# Side-chain replacements in a minibinder against a DUF1801 domain-containing protein

The target is a DUF1801 domain-containing protein from a Verrucomicrobiota bacterium.

Target sequence: MNRDFESIFASLREILRRHSKNLTVTEDTPTRYTLNGGKHPTHKTPVDIAWIHIGKNYVSFHHMGVYGCERLRESLSPALKARMQGESCFNFKKPDEALFKELDQMTVHGFAAFRKAGHL

Starting binder sequence: MTAEELEQLFMRFMFAFMERLTRVRERRRRAGRRGSADFDEEEERLFREFDRFAERFRERLEELRAQ

The predicted pose of the binder on its target:
């Protein structure tokens, strides 16, 4: 396994873990970490809301709140947007402390947006 | 329809997508290592479908904001 990938995964996992209060950890392996919103009155089933996966070519960070909040998506730095694939996935091949700090702030805002909309 | 109403509608559609996606991911978790590539492909297909829908949503939102 790429040693950079292990380092990236550990950093991103800590970002999600720090903000996981009242959320359910549904995967916690050396290569995957997943947060689920748990049961909620407005959803029929609990949903996965953020996760990290060590893939073949990069480590992927997913946060579904970025999908659902256009204002949040529009506020991302150009550097972080350059790492996006699709609308909610950020891919990394190398550690980047500045981008990880931005992801931490984005994670807080994404969860807050879901709570404000009544989905967490 | 206002931009805010469109955003609320999109949020409901997004959560329906998240329920579908979560079911695929749960099947992968139950299956373990076996079949993970097939579930990754199904997950990618779901994201492509919804990314196209999200693009249409953004186009419509931009139209409403330009009024």
């Amino acid at each position: 396994m790429n040693r950079d990938f292990e380092s990236i995964f550990a950093s991103l996992r800590e970002i999600l873990r720090r903000h996981s209060k009242n959320l359910t950890v549904t995967e916690d392996t050396p290569t995957r970490y997943t947060l689920n919103g748990g049961k909620h009155p407005t959803h029929k089933t609990p949903v996965d809301i953020a996760w990290i996966h060590i893939g073949k070519n990069y480590v992927s960070f997913h946060h579904m709140g970025v999908y659902g909040c256009e204002r949040l998506r529009e506020s991302l730095s150009p550097a972080l947007k350059a790492r996006m694939q699709g609308e909610s996935c950020f891919n990394f091949k190398k550690p980047d402390e500045a981008l990880f700090k931005e992801l931490d702030q984005m994670t807080v805002h994404g969860f807050a947006a879901f709570r404000k909309a009544g989905h967490l | 329809m206002t931009a805010e109403e469109l955003e609320q509608l999109f949020m409901r559609f997004m959560f329906a997508f998240m329920e579908r996606l979560t079911r695929v991911r749960e099947r992968r978790r139950r299956a373990g290592r076996r079949g993970s590539a097939d579930f990754d492909e199904e997950e990618e297909r779901l994201f492509r479908e919804f990314d196209r829908f999200a693009e249409r949503f953004r186009e419509r939102l931009e139209e409403l904001r330009a009024q």

All structures and binding outcomes described here are computed predictions, not measurements.

## The surface around the target's V47, W51 and E27

The first design replaces F with H at binder position 15 and R with W at position 25, and is predicted to bind far more loosely than the starting baseline. In the first helix, F15 lies against the target's V47, F114 and H119, while R25 forms a salt bridge with its D48 and rests on its W51. Histidine makes the former site more polar, and tryptophan brings uncharged bulk to the latter. The variant cannot be placed reliably on the target, so neither replacement can be singled out, and both are dropped.

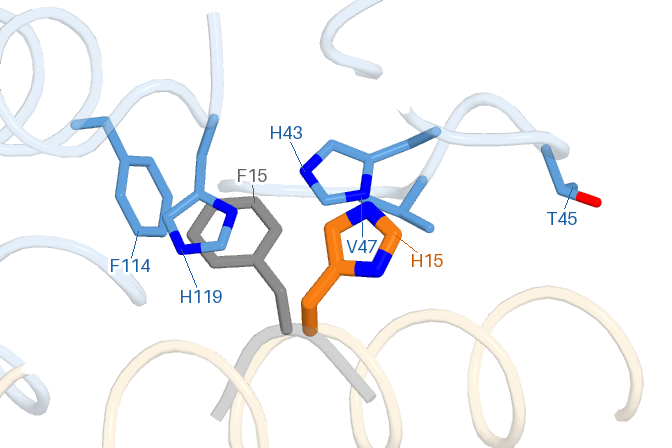
F to H at position 15 near the target's V47, F114 and H119, with the old side chain gray, the new one orange and target residues blue. Dashes in these pictures mark polar contacts in a single prediction; the text counts only contacts that most of the models share.

With R to Q at position 29 in place, predicted binding stays level. R29 forms a salt bridge with the target's E27, whereas neutral glutamine only grazes its T26. The binder's R25 moves against E27, which may compensate. The baseline is unchanged.

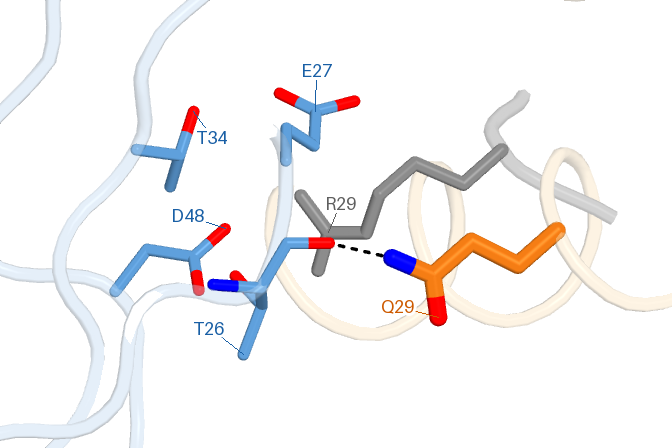
R to Q at position 29, with the target's T26, E27 and D48.

Once F is replaced with R at position 47, in the second helix, the binder is predicted to bind more tightly. F47 lies against the target's W51 and H62, and arginine retains only H62. The binder's F17 shifts from the target's M64 to Y67, while M18 loses the target's I49 and R58 its salt bridge to E70. These contacts do not readily explain the gain. This design becomes the baseline.

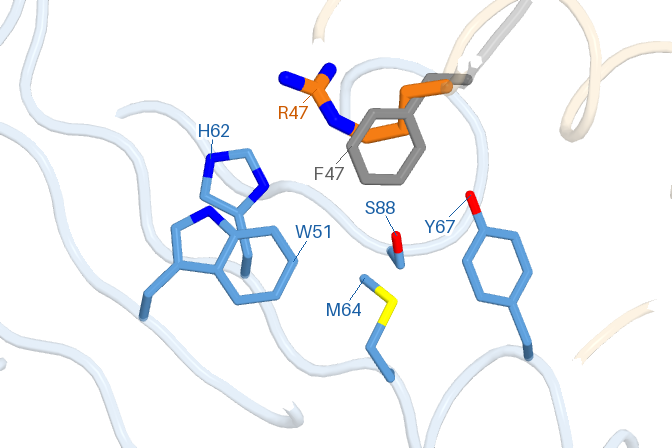
F to R at position 47, with the target's W51, H62 and Y67.

R to I at position 25, together with R to Y at position 47, is expected to leave the binder binding far less tightly. In this baseline, R25 forms salt bridges with the target's E27 and D48, hydrogen bonds to T34 and rests on W51. Isoleucine, short and nonpolar, scarcely reaches the two acids. Y47 keeps the target's H62 and gains a hydrogen bond and packing with W51, but the binder's R29 and D40 lose salt bridges. Disruption of this polar network may outweigh the new ring contact. Neither replacement is kept.

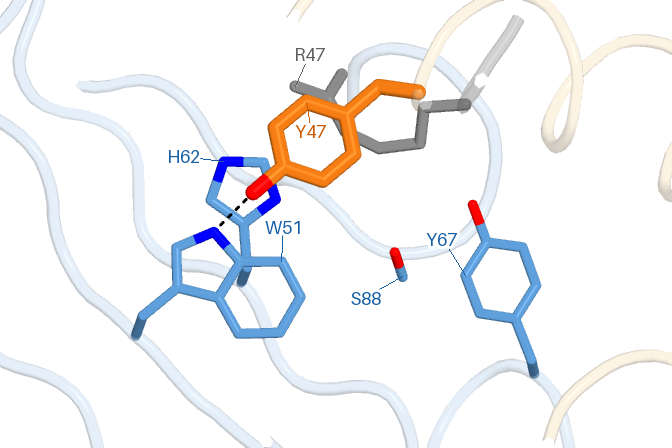
R to Y at position 47, with the target's W51 and H62.

Comparing F to S at position 17 plus R to K at position 28 with the baseline, the predicted advantage lies heavily with the baseline. F17 leans on the target's Y67, and R28 pairs with its E27 while lying along its R32. Neither new residue holds a lasting contact, and the binder's D40 loses its salt bridge to R32. Serine lacks the ring and lysine the flat guanidinium group, so either could contribute. Both are discarded.

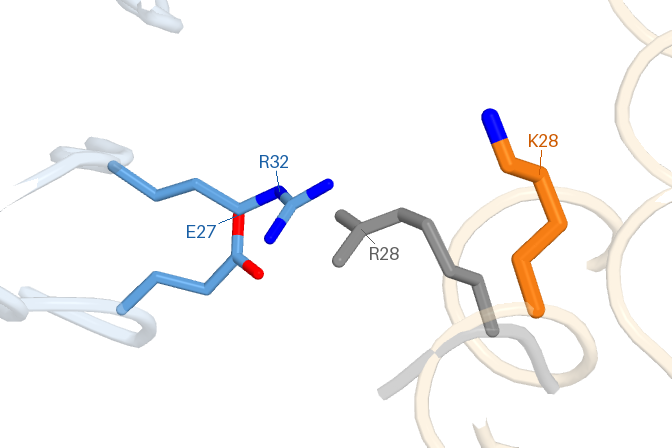
R to K at position 28, with the target's E27 and R32.

## The margins near the target's E87, H119 and Y67

E to R at position 55 has no appreciable effect on predicted binding. Both side chains, on the second helix, only brush the target's E87, which may be why reversing the charge matters so little. The binder's R58 regains its salt bridge to the target's E70, but the baseline stands.

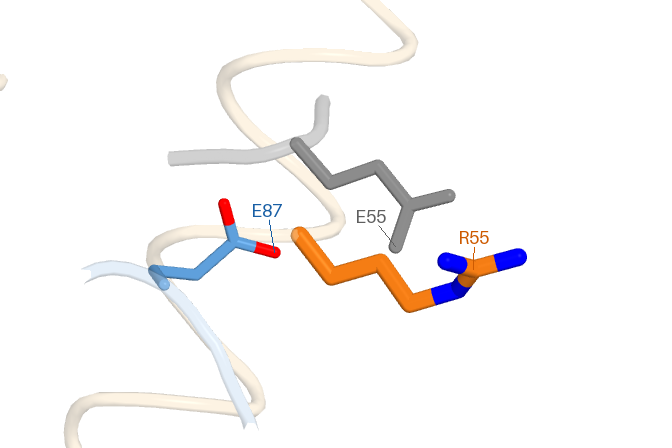
E to R at position 55, with the target's E87.

A design with F to L at position 15 is practically indistinguishable from the baseline in modelled binding. Leucine sits against the target's H40 and H119, as phenylalanine does in this baseline. A bulky nonpolar side chain apparently suffices without being aromatic. F15 is retained.

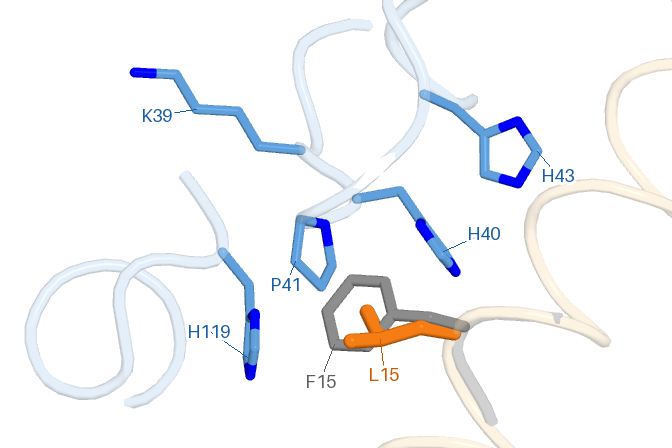
F to L at position 15, with the target's H40 and H119.

With F to Y at position 10, computed binding holds steady. F10, in the first helix, rests against the target's Y67, and the added hydroxyl hydrogen bonds to that residue's backbone. The binder's M11 meanwhile loses the target's G68, so the changes may offset each other. The replacement is not carried forward.

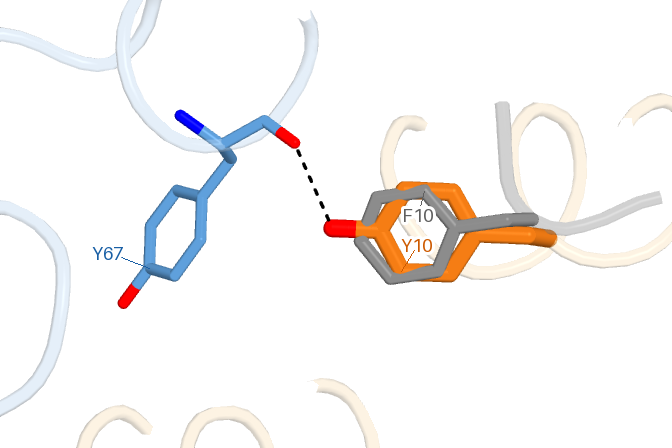
F to Y at position 10, with the target's Y67.

When R is replaced with M at position 28 and R with Y at position 58, the binder is expected to bind more loosely. M28 keeps none of the contacts with the target's E27 and R32, although the binder's R34 steps in. Y58 trades a salt bridge with the target's E87 for packing against R73 and E87 and a hydrogen bond to the Y67 backbone. The binder's F17 also loses Y67. Both designs lacking R28 rank lower, which suggests that it matters, though neither isolates it. The baseline remains.

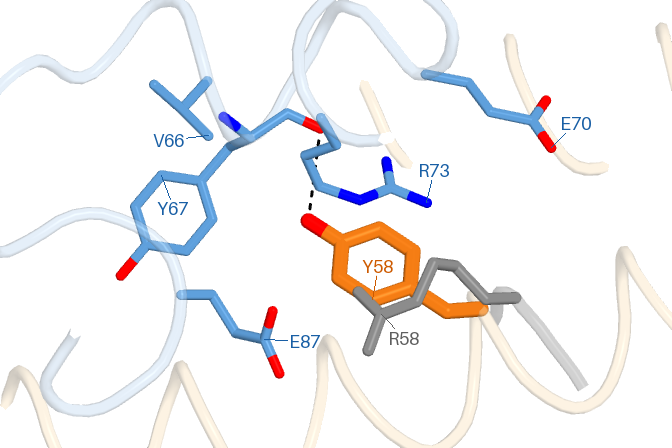
R to Y at position 58, with the target's Y67, R73 and E87.

## The target's Y67 and W51 and the surrounding loops

M to L at position 14, combined with R to H at position 25, is predicted to leave the binder binding more tightly. M14 spans the target's Y67, G68 and F114, while leucine touches only Y67. H25 gives up the salt bridges of arginine but hydrogen bonds to the target's D48, still rests on W51, and removes a positive charge from beside R32. The binder's T22 and E43 gain packing with D48 and W51, respectively. A compact polar ring may suit this mixed surface, but the credit cannot be divided. Both replacements join R47 in the new baseline.

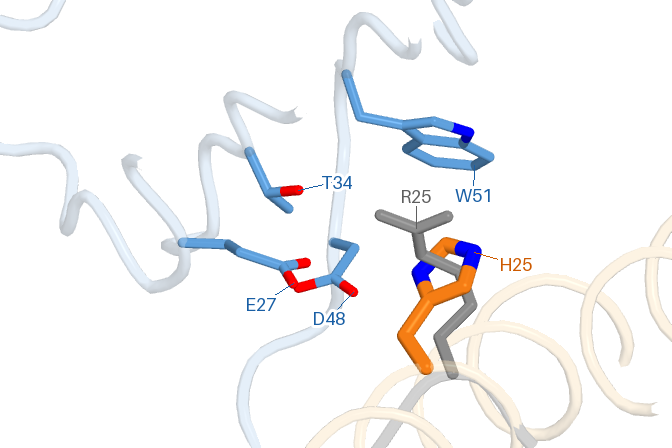
R to H at position 25, with the target's E27, D48 and W51.

Between F to Y at position 50 and the baseline, predicted binding favors the baseline. Both rings sit against the target's Y67 from the second helix, but with tyrosine the binder's neighboring D51 loses its packing there. The hydroxyl gains no evident partner and may disturb the local fit. F50 stays.

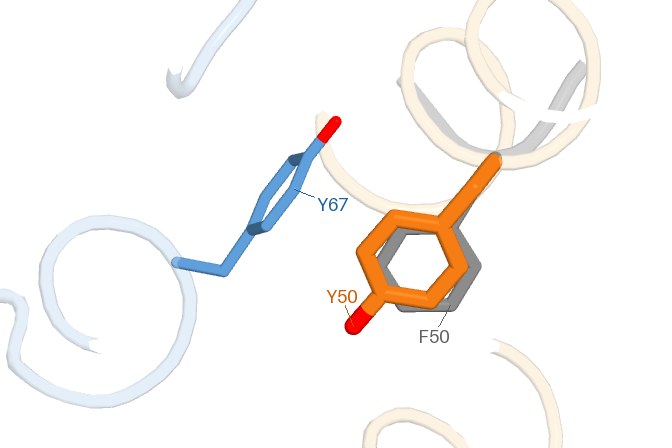
F to Y at position 50, with the target's Y67.

The expected effect of E to A at position 55 on binding is negligible. Alanine, like glutamate, makes only glancing contact with the target's E87. Acidic, basic and small side chains all perform similarly here, suggesting a peripheral position. The baseline is unchanged.

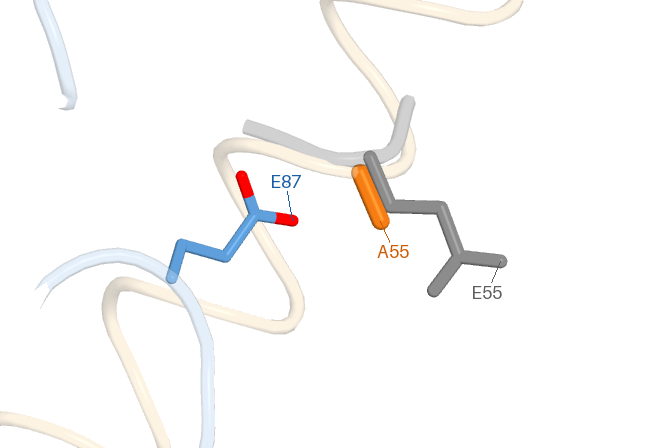
E to A at position 55, with the target's E87.

A design carrying R to L at position 12 is predicted to bind about as well as the baseline. R12, in the first helix, has no persistent target partner, whereas leucine settles against the target's loop residue P41. This nonpolar contact may be too marginal to help, and it is not adopted.

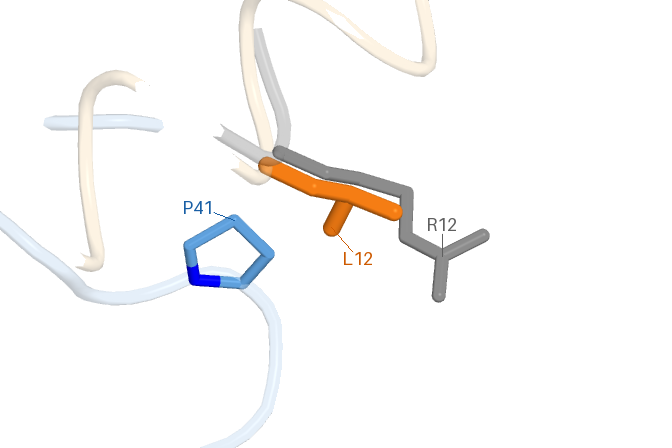
R to L at position 12, with the target's P41.

With M to T at position 11 in place, modelled binding neither rises nor falls appreciably. M11 lies against the target's H119, which the shorter threonine hardly reaches, while the binder's E19 picks up the target's H40. The methionine contact appears dispensable, but M11 remains in the baseline.

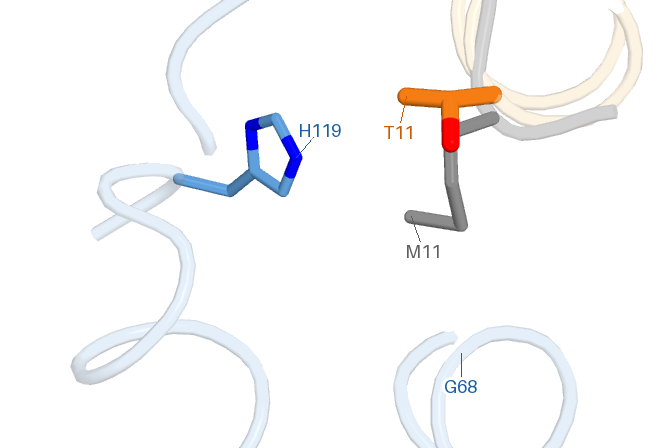
M to T at position 11, with the target's G68 and H119.

Once D is replaced with V at position 51, the binder is predicted to hold the target more loosely. The binder's D51 hydrogen bonds to the target's Y67 and nestles against Y67, G86 and E87. Valine cannot accept that bond and keeps only G86. The binder's F17 also slips from Y67 to M64, and E43 loses its packing with the target's W51. Aspartate therefore seems to help seat both helices, and it is retained.

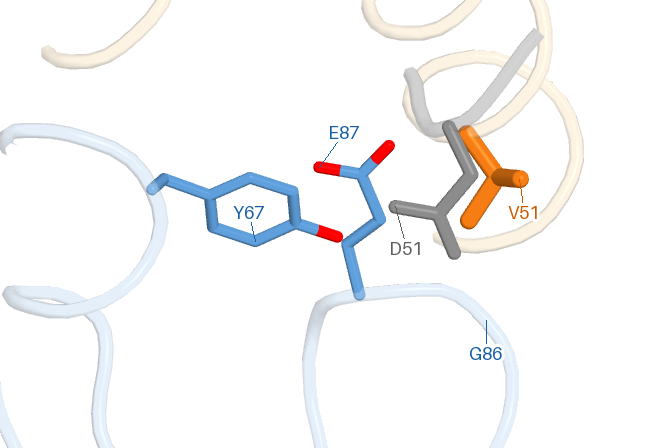
D to V at position 51, with the target's Y67, G86 and E87.

## Paired sites on the two helices

M to T at position 11 with E to R at position 55 is expected to leave the binder binding about as tightly as before. T11 exchanges packing against the target's H119 for faint contact with H119 and P41, and R55, like glutamate, only skims its E87. The result matches that of each replacement alone, and the baseline stands.

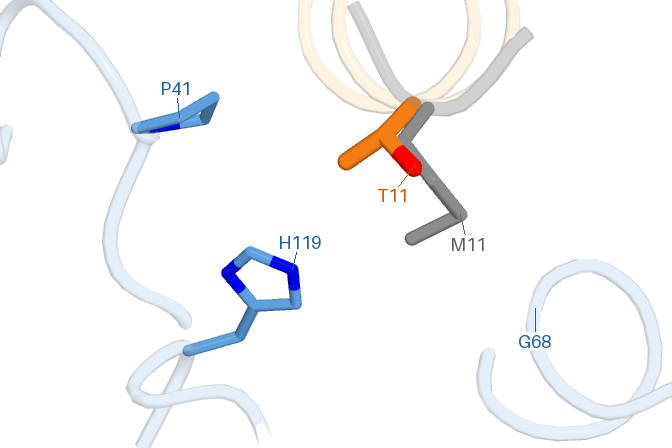
M to T at position 11, with the target's P41 and H119.

Setting L to V at position 14 plus E to Q at position 43 against the baseline, the computed advantage goes to the baseline. The smaller V14 still reaches the target's Y67. E43 hydrogen bonds to and lies against the target's W51, whereas Q43 only grazes W51 and H62. The binder's S36 and E44 also lose hydrogen bonds to the target's R32 and Q85. Weaker anchoring of the second helix is a plausible cause, although valine may contribute. Neither replacement is kept.

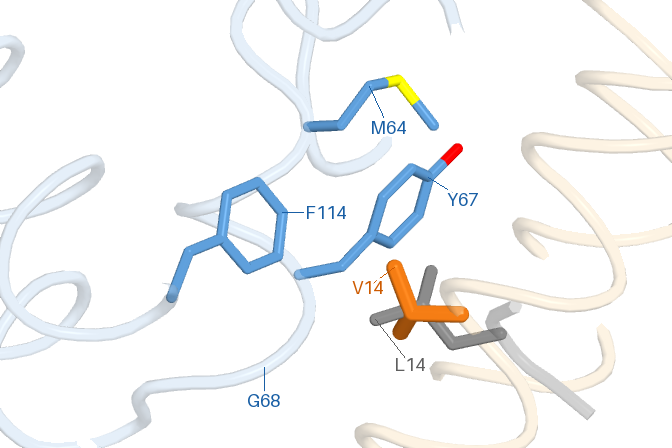
L to V at position 14, with the target's Y67 and F114.

M to I at position 11 with R to E at position 58 makes little difference to computed binding. Isoleucine largely withdraws from the target's H119. R58 pairs with the target's E87 but sits near the like-charged R73, and glutamate reverses this, pairing with R73 while lying near E87. Either charge thus meets both attraction and repulsion, which may explain the tie. The baseline is unchanged.

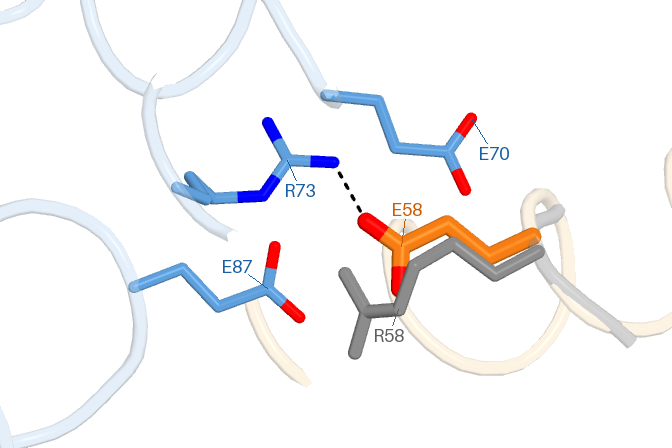
R to E at position 58, with the target's R73 and E87.

A design with F to V at position 10 and R to Q at position 65 is predicted to bind more loosely than the baseline. F10 and R65 only lightly touch the target's Y67 and E70, respectively, and both shorter replacements lose contact. Such faint contacts explain little, although the binder's D51 also loses its packing with Y67, as in other lower-ranked designs. Both replacements are dropped.

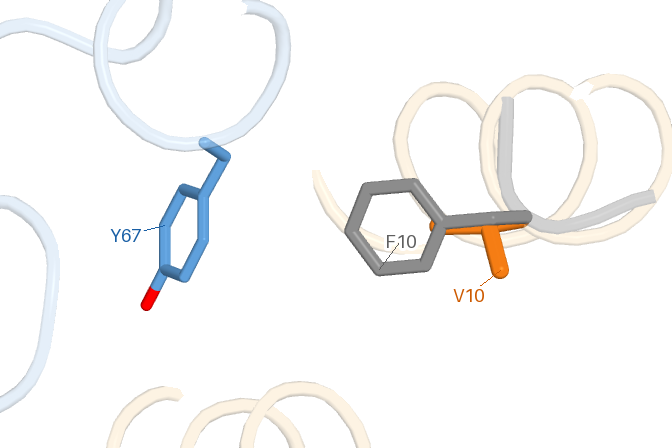
F to V at position 10, with the target's Y67.

## What the target asks of a binder

The best design carries M to L at position 14, R to H at position 25 and F to R at position 47. It is predicted to bind better than the starting sequence, with a confidently modelled interface.

Final binder sequence: MTAEELEQLFMRFLFAFMERLTRVHERRRRAGRRGSADFDEEEERLRREFDRFAERFRERLEELRAQ

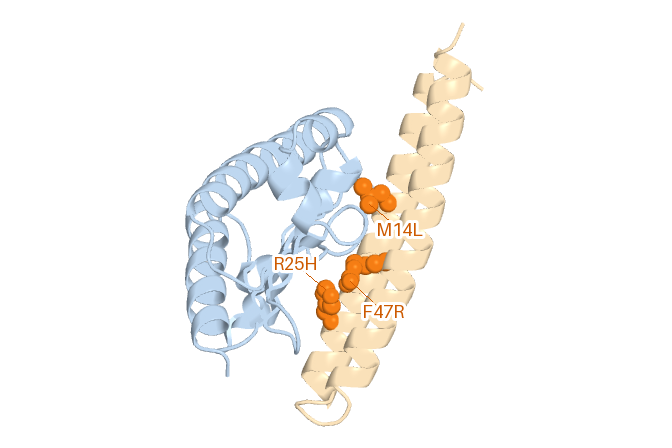
The final complex, with the target pale blue, the binder pale orange and the side chains that differ from the start as orange spheres.

The predictions favor a nonpolar face on the first helix. Position 15 accepts phenylalanine or leucine near the target's H119. The binder's M18 covers the target's V47, I49, M64 and F114, L21 meets W51, and T22 hydrogen bonds to the D48 backbone, although these three positions are untested. Around the target's Y67, the favored binder residues are L14, F17, F50 and the hydrogen-bonding D51.

Near the target's D48, W51 and H62, the predictions favor polar side chains that can also pack: the binder's H25, E43 and R47. The binder's R28 and D40 supply opposite charges for the target's E27 and R32. Support is direct for R47, F50 and D51, whereas that for L14, F17, H25, R28 and E43 comes from paired replacements. Binder positions 11, 12, 29 and 55 tolerate the changes tried, and position 58 appears to accept either charge.

The clearest replacements to avoid are tyrosine at position 50 and valine at position 51. With less certainty, the predictions also argue against tryptophan or isoleucine at position 25, giving up R28 or E43, and shrinking the side chains at positions 10 and 17 that face the target's Y67.